Design notes: a 70-residue minibinder against a bacterial ArsC family protein

The target is an ArsC family protein from Bacteria.

Target sequence: MTIFCYPNCSTCKRAIAYLESNGISYSYRNIQTQRPDKRELEAIIRQSGKDSKKFFNTSGQVYRSLALKEKLSHLKDDQILELLSSDGMLVKRPLLVCEQGVLVGFKESEWDAFFIRRGDAS

Starting binder sequence: PPPPPPPPPRPPRVRRMRRIYRRLARRARNNRAIRLLRRILRMMERAENEEQQEIFFEIFEDAMEYILNQ

In silico complex, binder last:
């Protein structure tokens, strides 16, 4: 399984601590320097079953500076993917990807439910 | 009275934004920001209708202002 993170992100640090304290193996990718390209992001979003707009880092400086909140409803999914793949700081982090699904952002209760369902309840 | 003429084509806005992009890219202080501008410019050039062109033009202007204020 792969986790996409940014090193100075406090939420990412909590997610990494969660994985390690539960003995869960993972591969680390820097969301900015090793970011998923458009095709990889499309596959991740499709696997997640979530709306592509849920993947934006809405608290981020780039998102806010481009005033995307008011504009996304006017865009097609392909255009949203193009924006998300253009700058890793636009993508919500941590982003956890494995065969069983995708977790976007860190919420301990959501991660608990996911790993119980996956069978990593040790 | 005769019908109003059709609105003129809008050739210069995309061309102006392309010129601005090229000038900024030549001075390349931030490759990440220039890549973002290029993607937005490309989406504006490929927009299927005037409504989408307007949305991407607004995004381009906001991105340019963001980059210049870095």
């Amino acid at each position: 399984m792969t986790i996409f993170c940014y090193p100075n992100c406090s939420t990412c640090k909590r997610a990494i601590a969660y994985l390690e304290s539960n003995g869960i193996s993972y591969s680390y990718r820097n969301i900015q320097t090793q970011r998923p390209d458009k095709r990889e992001l499309e596959a991740i979003i499709r696997q997640s079953g979530k709306d592509s707009k849920k993947f934006f880092n809405t608290s981020g400086q780039v998102y806010r500076s481009l005033a995307l909140k008011e504009k996304l409803s006017h865009l097609k999914d392909d255009q949203i993917l193009e924006l998300l793949s253009s700058d890793g700081m636009l993508v919500k982090r941590p982003l956890l990807v494995c065969e069983q699904g995708v977790l976007v952002g860190f919420k301990e209760s959501e991660w608990d439910a996911f790993f119980i369902r996956r069978g990593d309840a040790s | 009275p005769p019908p109003p003429p059709p609105p003129p084509p809008r050739p210069p806005r995309v061309r102006r934004m392309r010129r601005i992009y090229r000038r900024l890219a030549r001075r390349a202080r931030n490759n990440r920001a220039i890549r973002l501008l290029r993607r937005i410019l490309r989406m504006m050039e490929r927009a299927e209708n005037e409504e989408q062109q307007e949305i991407f033009f607004e995004i381009f202007e906001d991105a340019m202002e963001y980059i210049l204020n870095q």

The structures described here, and every change in binding, come from a computational model's predictions; none of it has been observed in an experiment.

1. The first variant makes three changes to the starting design, which serves as the template: R39V, I55M and F56I. R39, on the binder's second helix, sits close to the target's R35, an unfavorable pairing of like charges. It also forms a salt bridge with the target's E82, hydrogen-bonds to S85 and to the backbone of E82, and packs against E82 and S86. On the third helix, I55 packs on K71 and H74, and F56 on L75 and Q79. Note on R39V, I55M and F56I: predicted binding stays about where it was, so the template is kept. V39 still packs on E82 and S86, M55 keeps both of its contacts, and I56 keeps L75 but loses Q79. Nearby, the binder's R46 gains a salt bridge with D78, while Q52 loses its hydrogen bond to Q79. Losing the salt bridge at position 39 may be offset by relief from the target's R35, but three changes made together can't be separated.

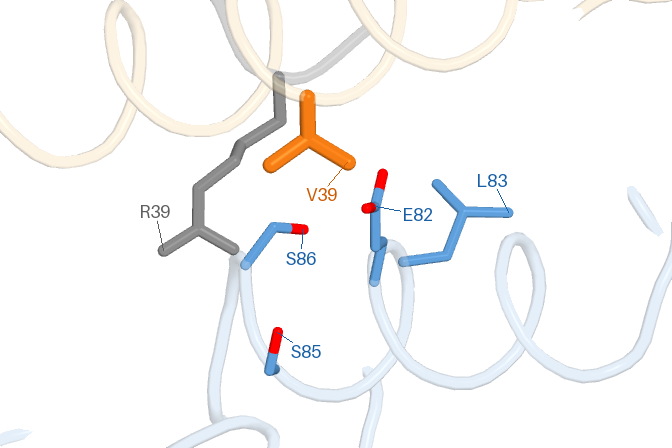
Close-up of R39V with the target's E82, L83, S85 and S86; the old side chain is gray, the new one orange and the target's residues blue. Dashes in these pictures mark polar contacts in a single prediction; a bond that most other predictions lack is treated as absent in the text.

2. The next variant carries one change, F56Y. In the template, F56 lies on the third helix with its ring against the target's L75 and Q79. Under F56Y, predicted binding to the target is worse, and the template stands. The model doesn't settle on a placement for Y56, so there are no new contacts to compare. The likely cost is the added hydroxyl, a polar group brought to a spot where the phenylalanine had been packing with a purely nonpolar ring.

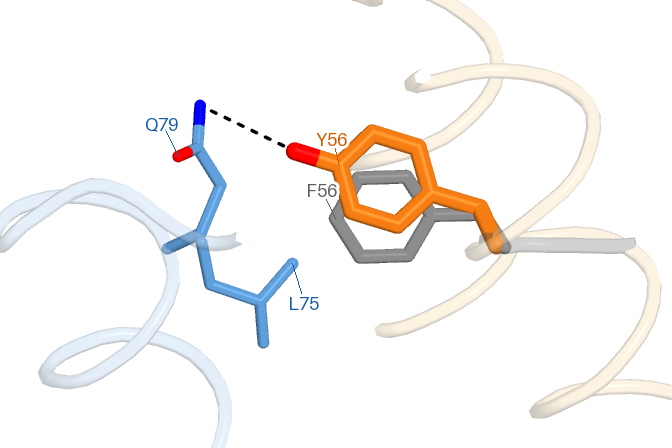
Close-up of F56Y with the target's L75 and Q79.

3. The same position changes again, this time to an acid: F56E. The residue being replaced is still the phenylalanine that packs on the target's L75 and Q79. Following F56E, the modelled complex with the target is less stable, and the template is unchanged. Again the new side chain has no reliable placement. A charged carboxylate is a poor substitute for an aromatic ring beside a leucine, which probably accounts for the loss.

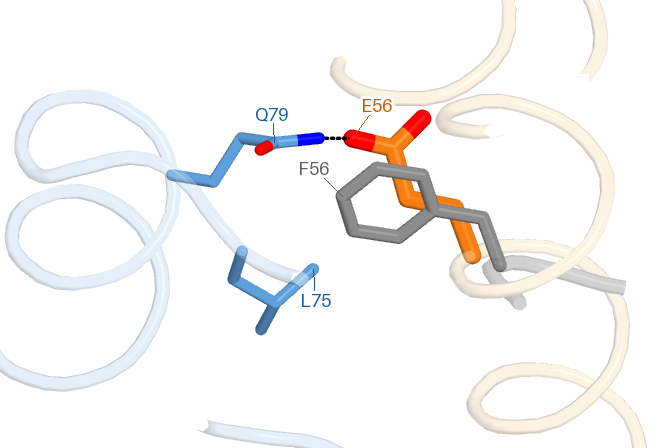
Close-up of F56E with the target's L75 and Q79.

4. Three changes come together here: L36F, F56D and I59A. L36, on the second helix, makes only glancing contact with the target's V62, L66, S86, D87 and L90. F56 packs on L75 and Q79, and I59, on the third helix, packs on L66, L68 and K71. Here the combination of L36F, F56D and I59A lowers predicted binding by a large margin, so the template stays. None of the three new side chains is placed with confidence. The variant gives up nonpolar bulk at both 56 and 59, which likely hurts, though the share belonging to each change is unknown.

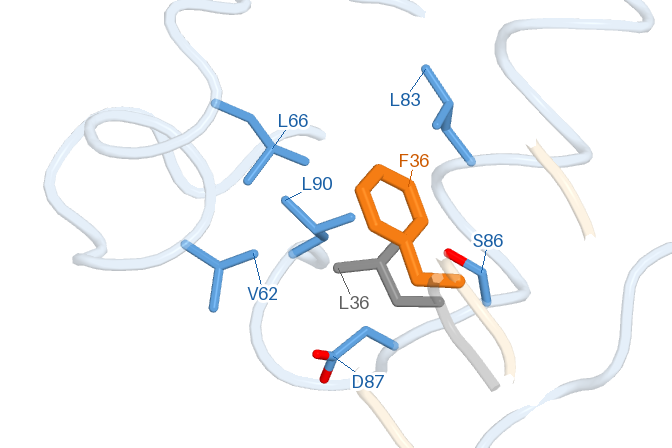
Close-up of L36F, with the variant laid onto the earlier design's pose and the target's V62, L66, L83, S86, D87 and L90 drawn.

5. This variant combines E48G, Q52L and Q70E. E48, in the loop before the third helix, forms a salt bridge with the target's K76. Q52, on that helix, hydrogen-bonds to Q79. Q70, the last residue of the binder, has no lasting contact with the target. Following E48G, Q52L and Q70E, this binder is predicted to bind the target less tightly, and the template is retained. The model gives no dependable positions for the new residues. Neither glycine nor leucine has a side chain that can replace the polar interaction lost at its position, which may explain the drop, but the variant can't say which loss matters.

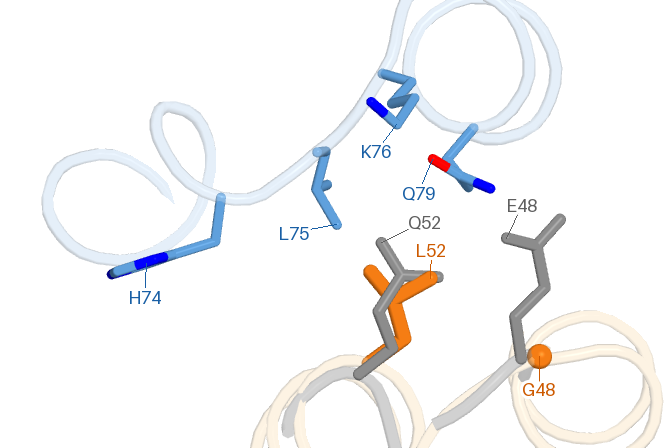
Close-up of Q52L and E48G with the target's H74, L75, K76 and Q79.

6. A single change, I59Y, tests the middle of the third helix. I59 packs on the target's L66, L68 and K71, a mostly nonpolar patch. Note on I59Y: predicted binding goes down, and by a lot, so isoleucine stays in the template. Y59 has no trustworthy placement. Tyrosine is much larger than isoleucine and carries a hydroxyl, so it probably fits poorly where a compact aliphatic side chain had been.

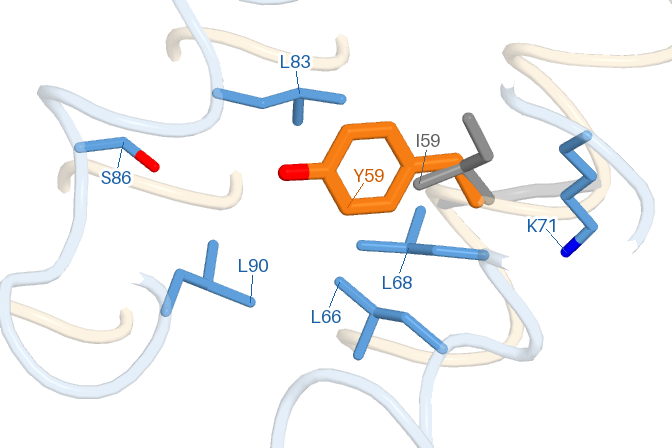
Close-up of I59Y, with the variant laid onto the earlier design's pose and the target's L66, L68, K71, L83, S86 and L90 drawn.

7. Q52A trims the glutamine that hydrogen-bonds to the target's Q79. Under Q52A, predicted binding to the target is worse, and Q52 remains in the template. The pose around A52 is uncertain. Alanine's methyl group can't form a hydrogen bond, and since this is the only change, the loss plausibly comes from giving up the glutamine's polar contact.

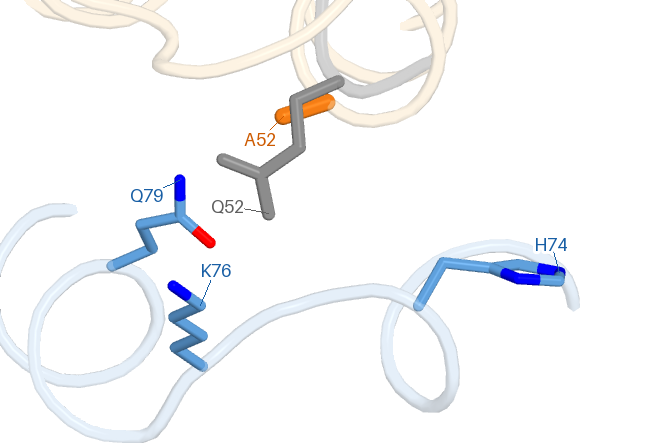
Close-up of Q52A with the target's H74, K76 and Q79.

8. E48T replaces the loop glutamate whose salt bridge reaches the target's K76. Following E48T, the modelled complex with the target is about equally stable; the template keeps its glutamate. T48 has no lasting contact with the target, so the salt bridge is gone at no visible cost. It probably contributes little, as can happen when a charge pair is exposed to water.

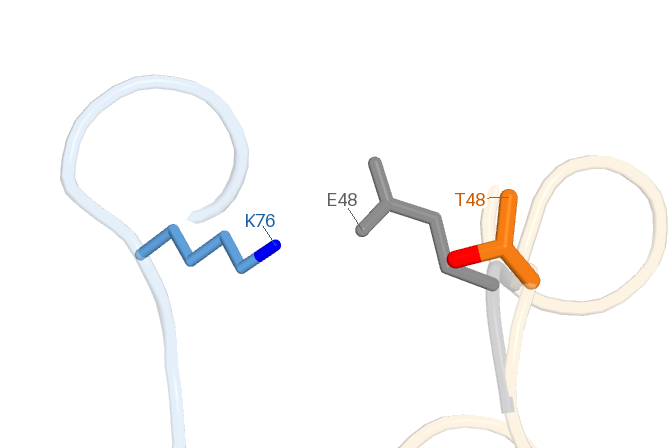
Close-up of E48T with the target's K76.

9. D62N swaps an acid for its uncharged amide on the third helix. D62 packs on the target's L66 and forms a salt bridge with K71. Here D62N raises predicted binding, and the variant becomes the new template. N62 still packs on L66 and now hydrogen-bonds to that residue's backbone. The binder's E58 takes over K71, packing on it and forming a salt bridge. The gain may reflect this division of labor: the lysine still has an acidic partner, while position 62 adds a hydrogen bond.

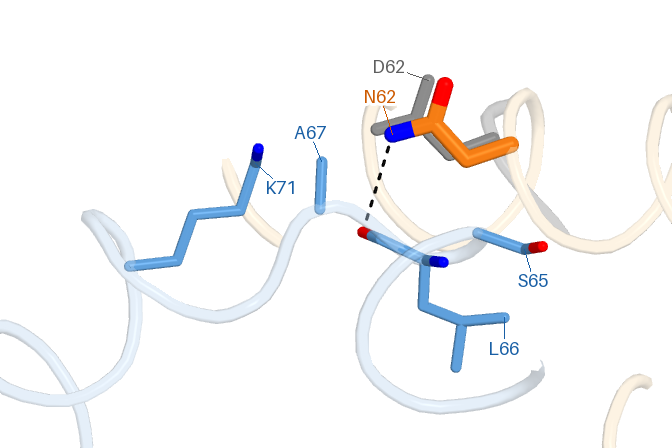
Close-up of D62N with the target's S65, L66, A67 and K71.

10. A33R puts a long, positively charged side chain at the start of the second helix, where A33 has no lasting contact with the target. Following A33R, this binder is predicted to bind the target about as tightly as the template, which is left as it was. R33 finds no steady partner on the target either, which fits the flat result.

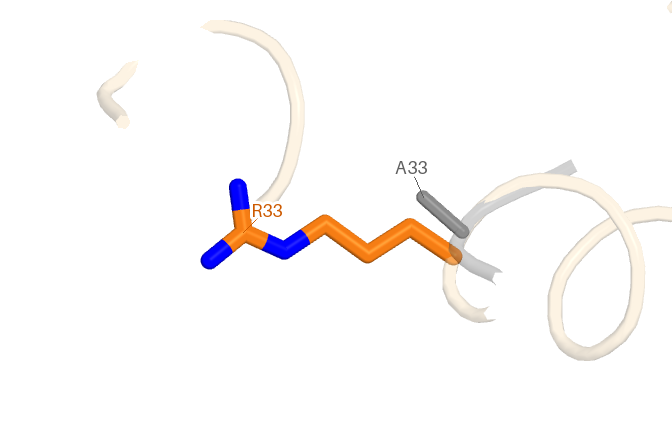
Close-up of A33R, with no target residue close enough to be drawn.

11. This variant brings together R39L, Q52H and N62Q. R39 still has its salt bridge with the target's E82, its hydrogen bonds and its awkward closeness to the target's R35. In the current template, Q52 hydrogen-bonds to both Q79 and the backbone of H74, and N62 to the backbone of L66. Note on R39L, Q52H and N62Q: predicted binding goes down sharply, and the template holds. L39 packs on E82 and L83, H52 keeps only the H74 backbone bond, and Q62 packs on L66 without its hydrogen bond. The salt bridge between the binder's E58 and K71 also disappears. The broad loss of polar contacts is a reasonable explanation, but no single change can be blamed.

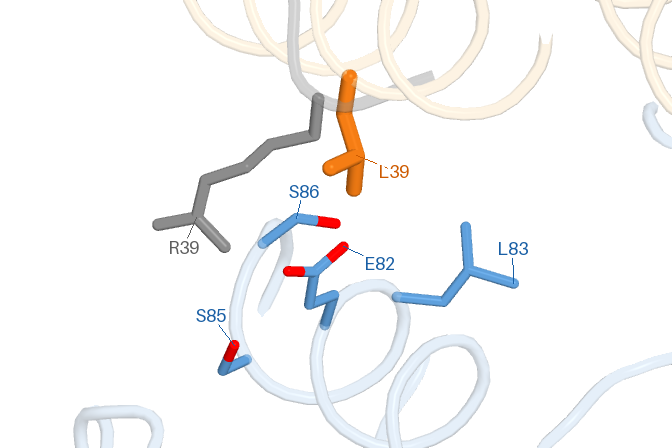
Close-up of R39L with the target's E82, L83, S85 and S86.

12. The changes here are R35D, I59Q and N62I. The binder's R35, on the second helix, packs against the target's own R35 despite the like charges, and hydrogen-bonds to the backbone of S86. I59 packs on L66, L68 and K71, and N62 hydrogen-bonds to the backbone of L66. Under R35D, I59Q and N62I, predicted binding to the target is far worse, and the template carries on. No new side chain is confidently placed. On the third helix the polarity is reversed at both positions, with an amide facing the leucines and an aliphatic group where the hydrogen bond was; that may be the main problem, though R35D can't be excluded.

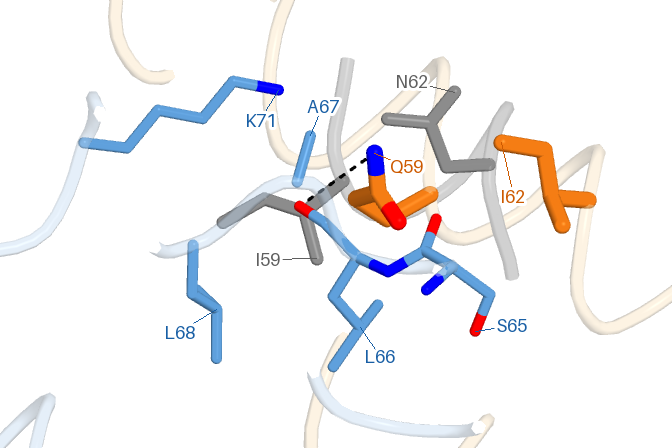
Close-up of I59Q and N62I with the target's S65, L66, A67, L68 and K71.

13. P5A lies in the proline-rich stretch at the start of the binder, where P5 has no lasting contact with the target. Following P5A, the modelled complex with the target is about equally stable, and the template doesn't change. A5 is just as detached. The only shift is at the binder's R39, which trades a hydrogen bond to the backbone of E82 for one to the backbone of S85. A small change away from the interface would be expected to matter little.

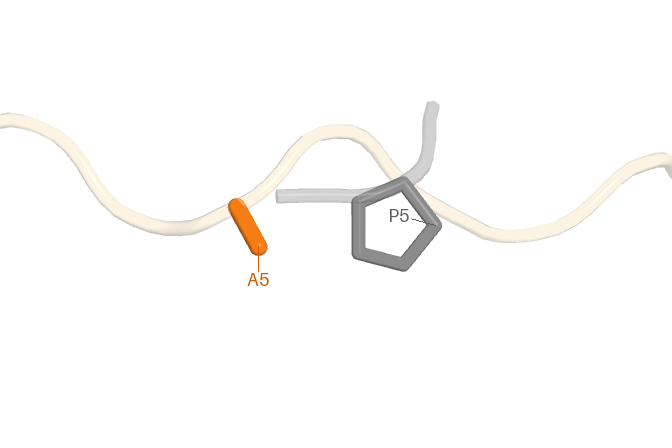
Close-up of P5A, with the old binder laid onto the new pose and no target residue close enough to be drawn.

14. Y66K alters a residue near the end of the third helix. Y66 packs on the target's Q61, V62 and S65. Here Y66K lowers predicted binding, and tyrosine stays in the template. K66 packs only on S65, and the binder's E51 loses its hydrogen bond to H74. A charged, flexible lysine probably covers V62 less well than a large aromatic ring.

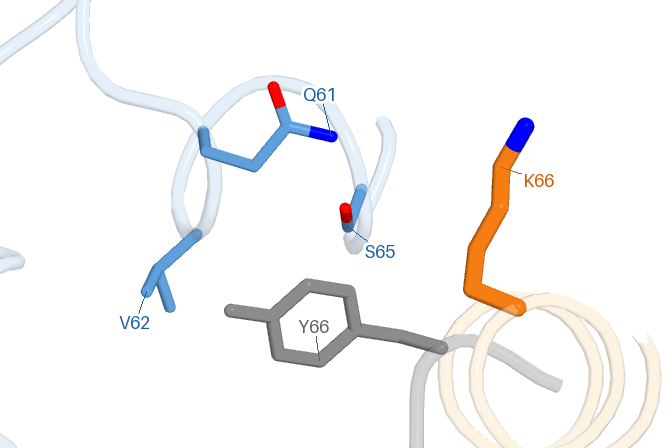
Close-up of Y66K with the target's Q61, V62 and S65.

15. Three changes fall on the second helix: A33R, R35P and R39T. A33 touches nothing steadily. The binder's R35 and R39 both crowd the target's R35, although R35 also hydrogen-bonds to the backbone of S86, and R39 has its salt bridge and hydrogen bonds around E82 and S85. Following A33R, R35P and R39T, this binder is predicted to bind the target more tightly, and it becomes the template. R33 now packs on V62 and D87 and forms a salt bridge with D87, taking over from the binder's R32. P35 only grazes the target's R35 and S86, T39 packs on E82 and S86, and the binder's R46 picks up the salt bridge with E82. A likely reason is that two positive charges leave the neighborhood of the target's R35 while both acids keep a partner. A33R alone was neutral, so the gain depends on the other changes, alone or in combination.

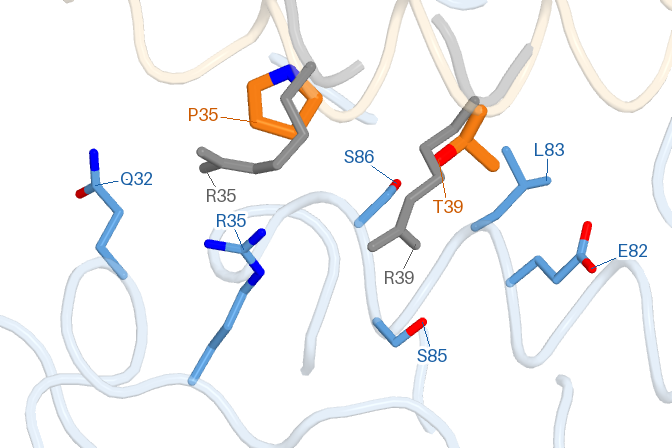
Close-up of R39T and R35P with the target's Q32, R35, E82, L83, S85 and S86.

16. A63I enlarges a small residue on the third helix, where A63 just brushes the target's L66. Note on A63I: predicted binding goes down by a large margin, so alanine stays in the template. I63 does pack on L66, and the binder's L36 gains L90. But F56 loses Q79, I59 loses K71, and the hydrogen bond from N62 moves from the backbone of L66 to that of S65. The added bulk probably pushes the neighboring residues out of place, costing more than the new contact returns.

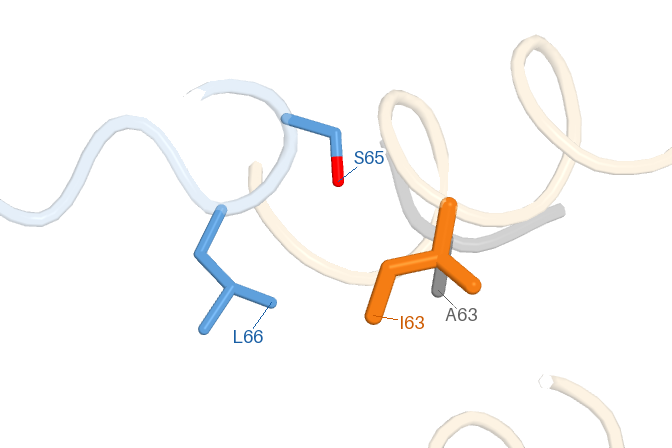
Close-up of A63I with the target's S65 and L66.

17. I59L exchanges one aliphatic side chain for another of the same size but different branching. I59 packs on the target's L66, L68 and K71. Under I59L, predicted binding to the target is better, and the variant becomes the template. L59 packs on the same three residues, and the binder's F56 even loses its contact with L75. The contacts therefore don't explain the gain; leucine's shape may simply suit the patch better.

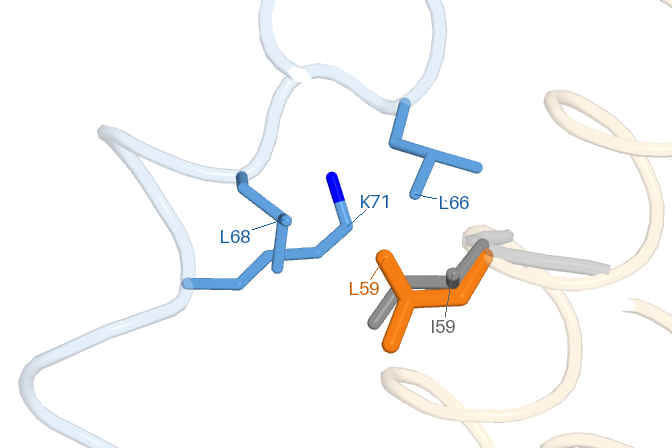
Close-up of I59L with the target's L66, L68 and K71.

18. The changes here are N30G, Q53S and Y66L. N30, in a loop, and Q53, on the third helix, have no lasting contact with the target, while Y66 packs on Q61, V62 and S65. Following N30G, Q53S and Y66L, the modelled complex with the target is about equally stable, and the template is kept. G30 and S53 remain without contacts, and L66 holds V62 and S65 but loses Q61. Leucine is nonpolar, as most of tyrosine's ring is, which may be why it does the job here when lysine did not.

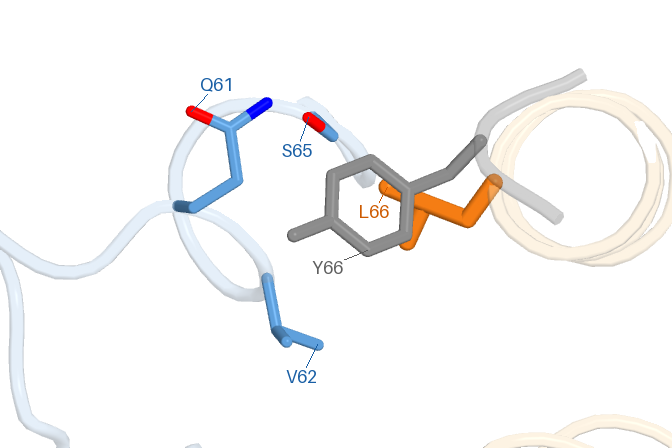
Close-up of Y66L with the target's Q61, V62 and S65.

The best design overall is the one that gained I59L. It differs from the start by A33R, R35P, R39T, I59L and D62N, and is predicted to bind far better than the starting design.

Final binder sequence: PPPPPPPPPRPPRVRRMRRIYRRLARRARNNRRIPLLRTILRMMERAENEEQQEIFFELFENAMEYILNQ

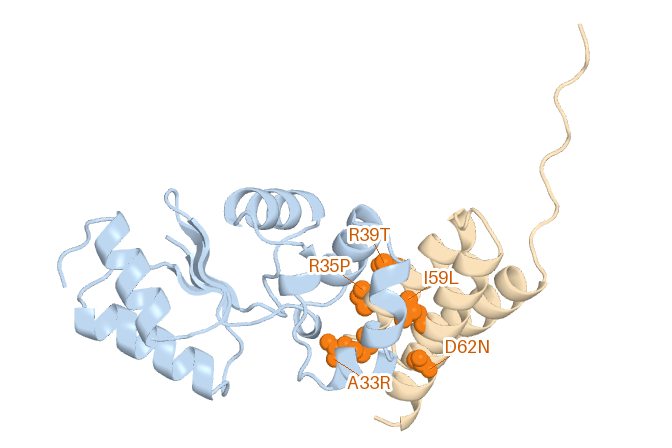
The whole final complex, with the target pale blue, the binder pale orange and the side chains that differ from the start shown as orange spheres.

What the predictions favor is a third helix that lays a nonpolar strip, edged with well-placed polar groups, along the target. Position 59 is the clearest case: it wants a compact aliphatic side chain on L66, L68 and K71, with leucine ahead of isoleucine and tyrosine far behind. Alanine and glutamine appeared there only in poor combinations. Position 56 favors phenylalanine over tyrosine or glutamate; isoleucine was tolerated, but only alongside other changes. Position 66 needs nonpolar surface over V62, from tyrosine or apparently leucine, and not lysine. Position 63 should stay small.

Polar groups pay when they have a specific partner. Asparagine at 62 reaches the backbone of L66 and leaves K71 to E58. Glutamine at 52 is worth keeping, since alanine alone weakens predicted binding. The salt bridge from E48 to K76 looks dispensable.

On the second helix, the aim is to answer the target's acids, D87 and E82, without crowding its R35 with more positive charge. In the final model, R33 and R46 do this while P35 and T39 stay modest. Those three changes at 33, 35 and 39 arrived together, so the lesson belongs to the set, not to any one of them.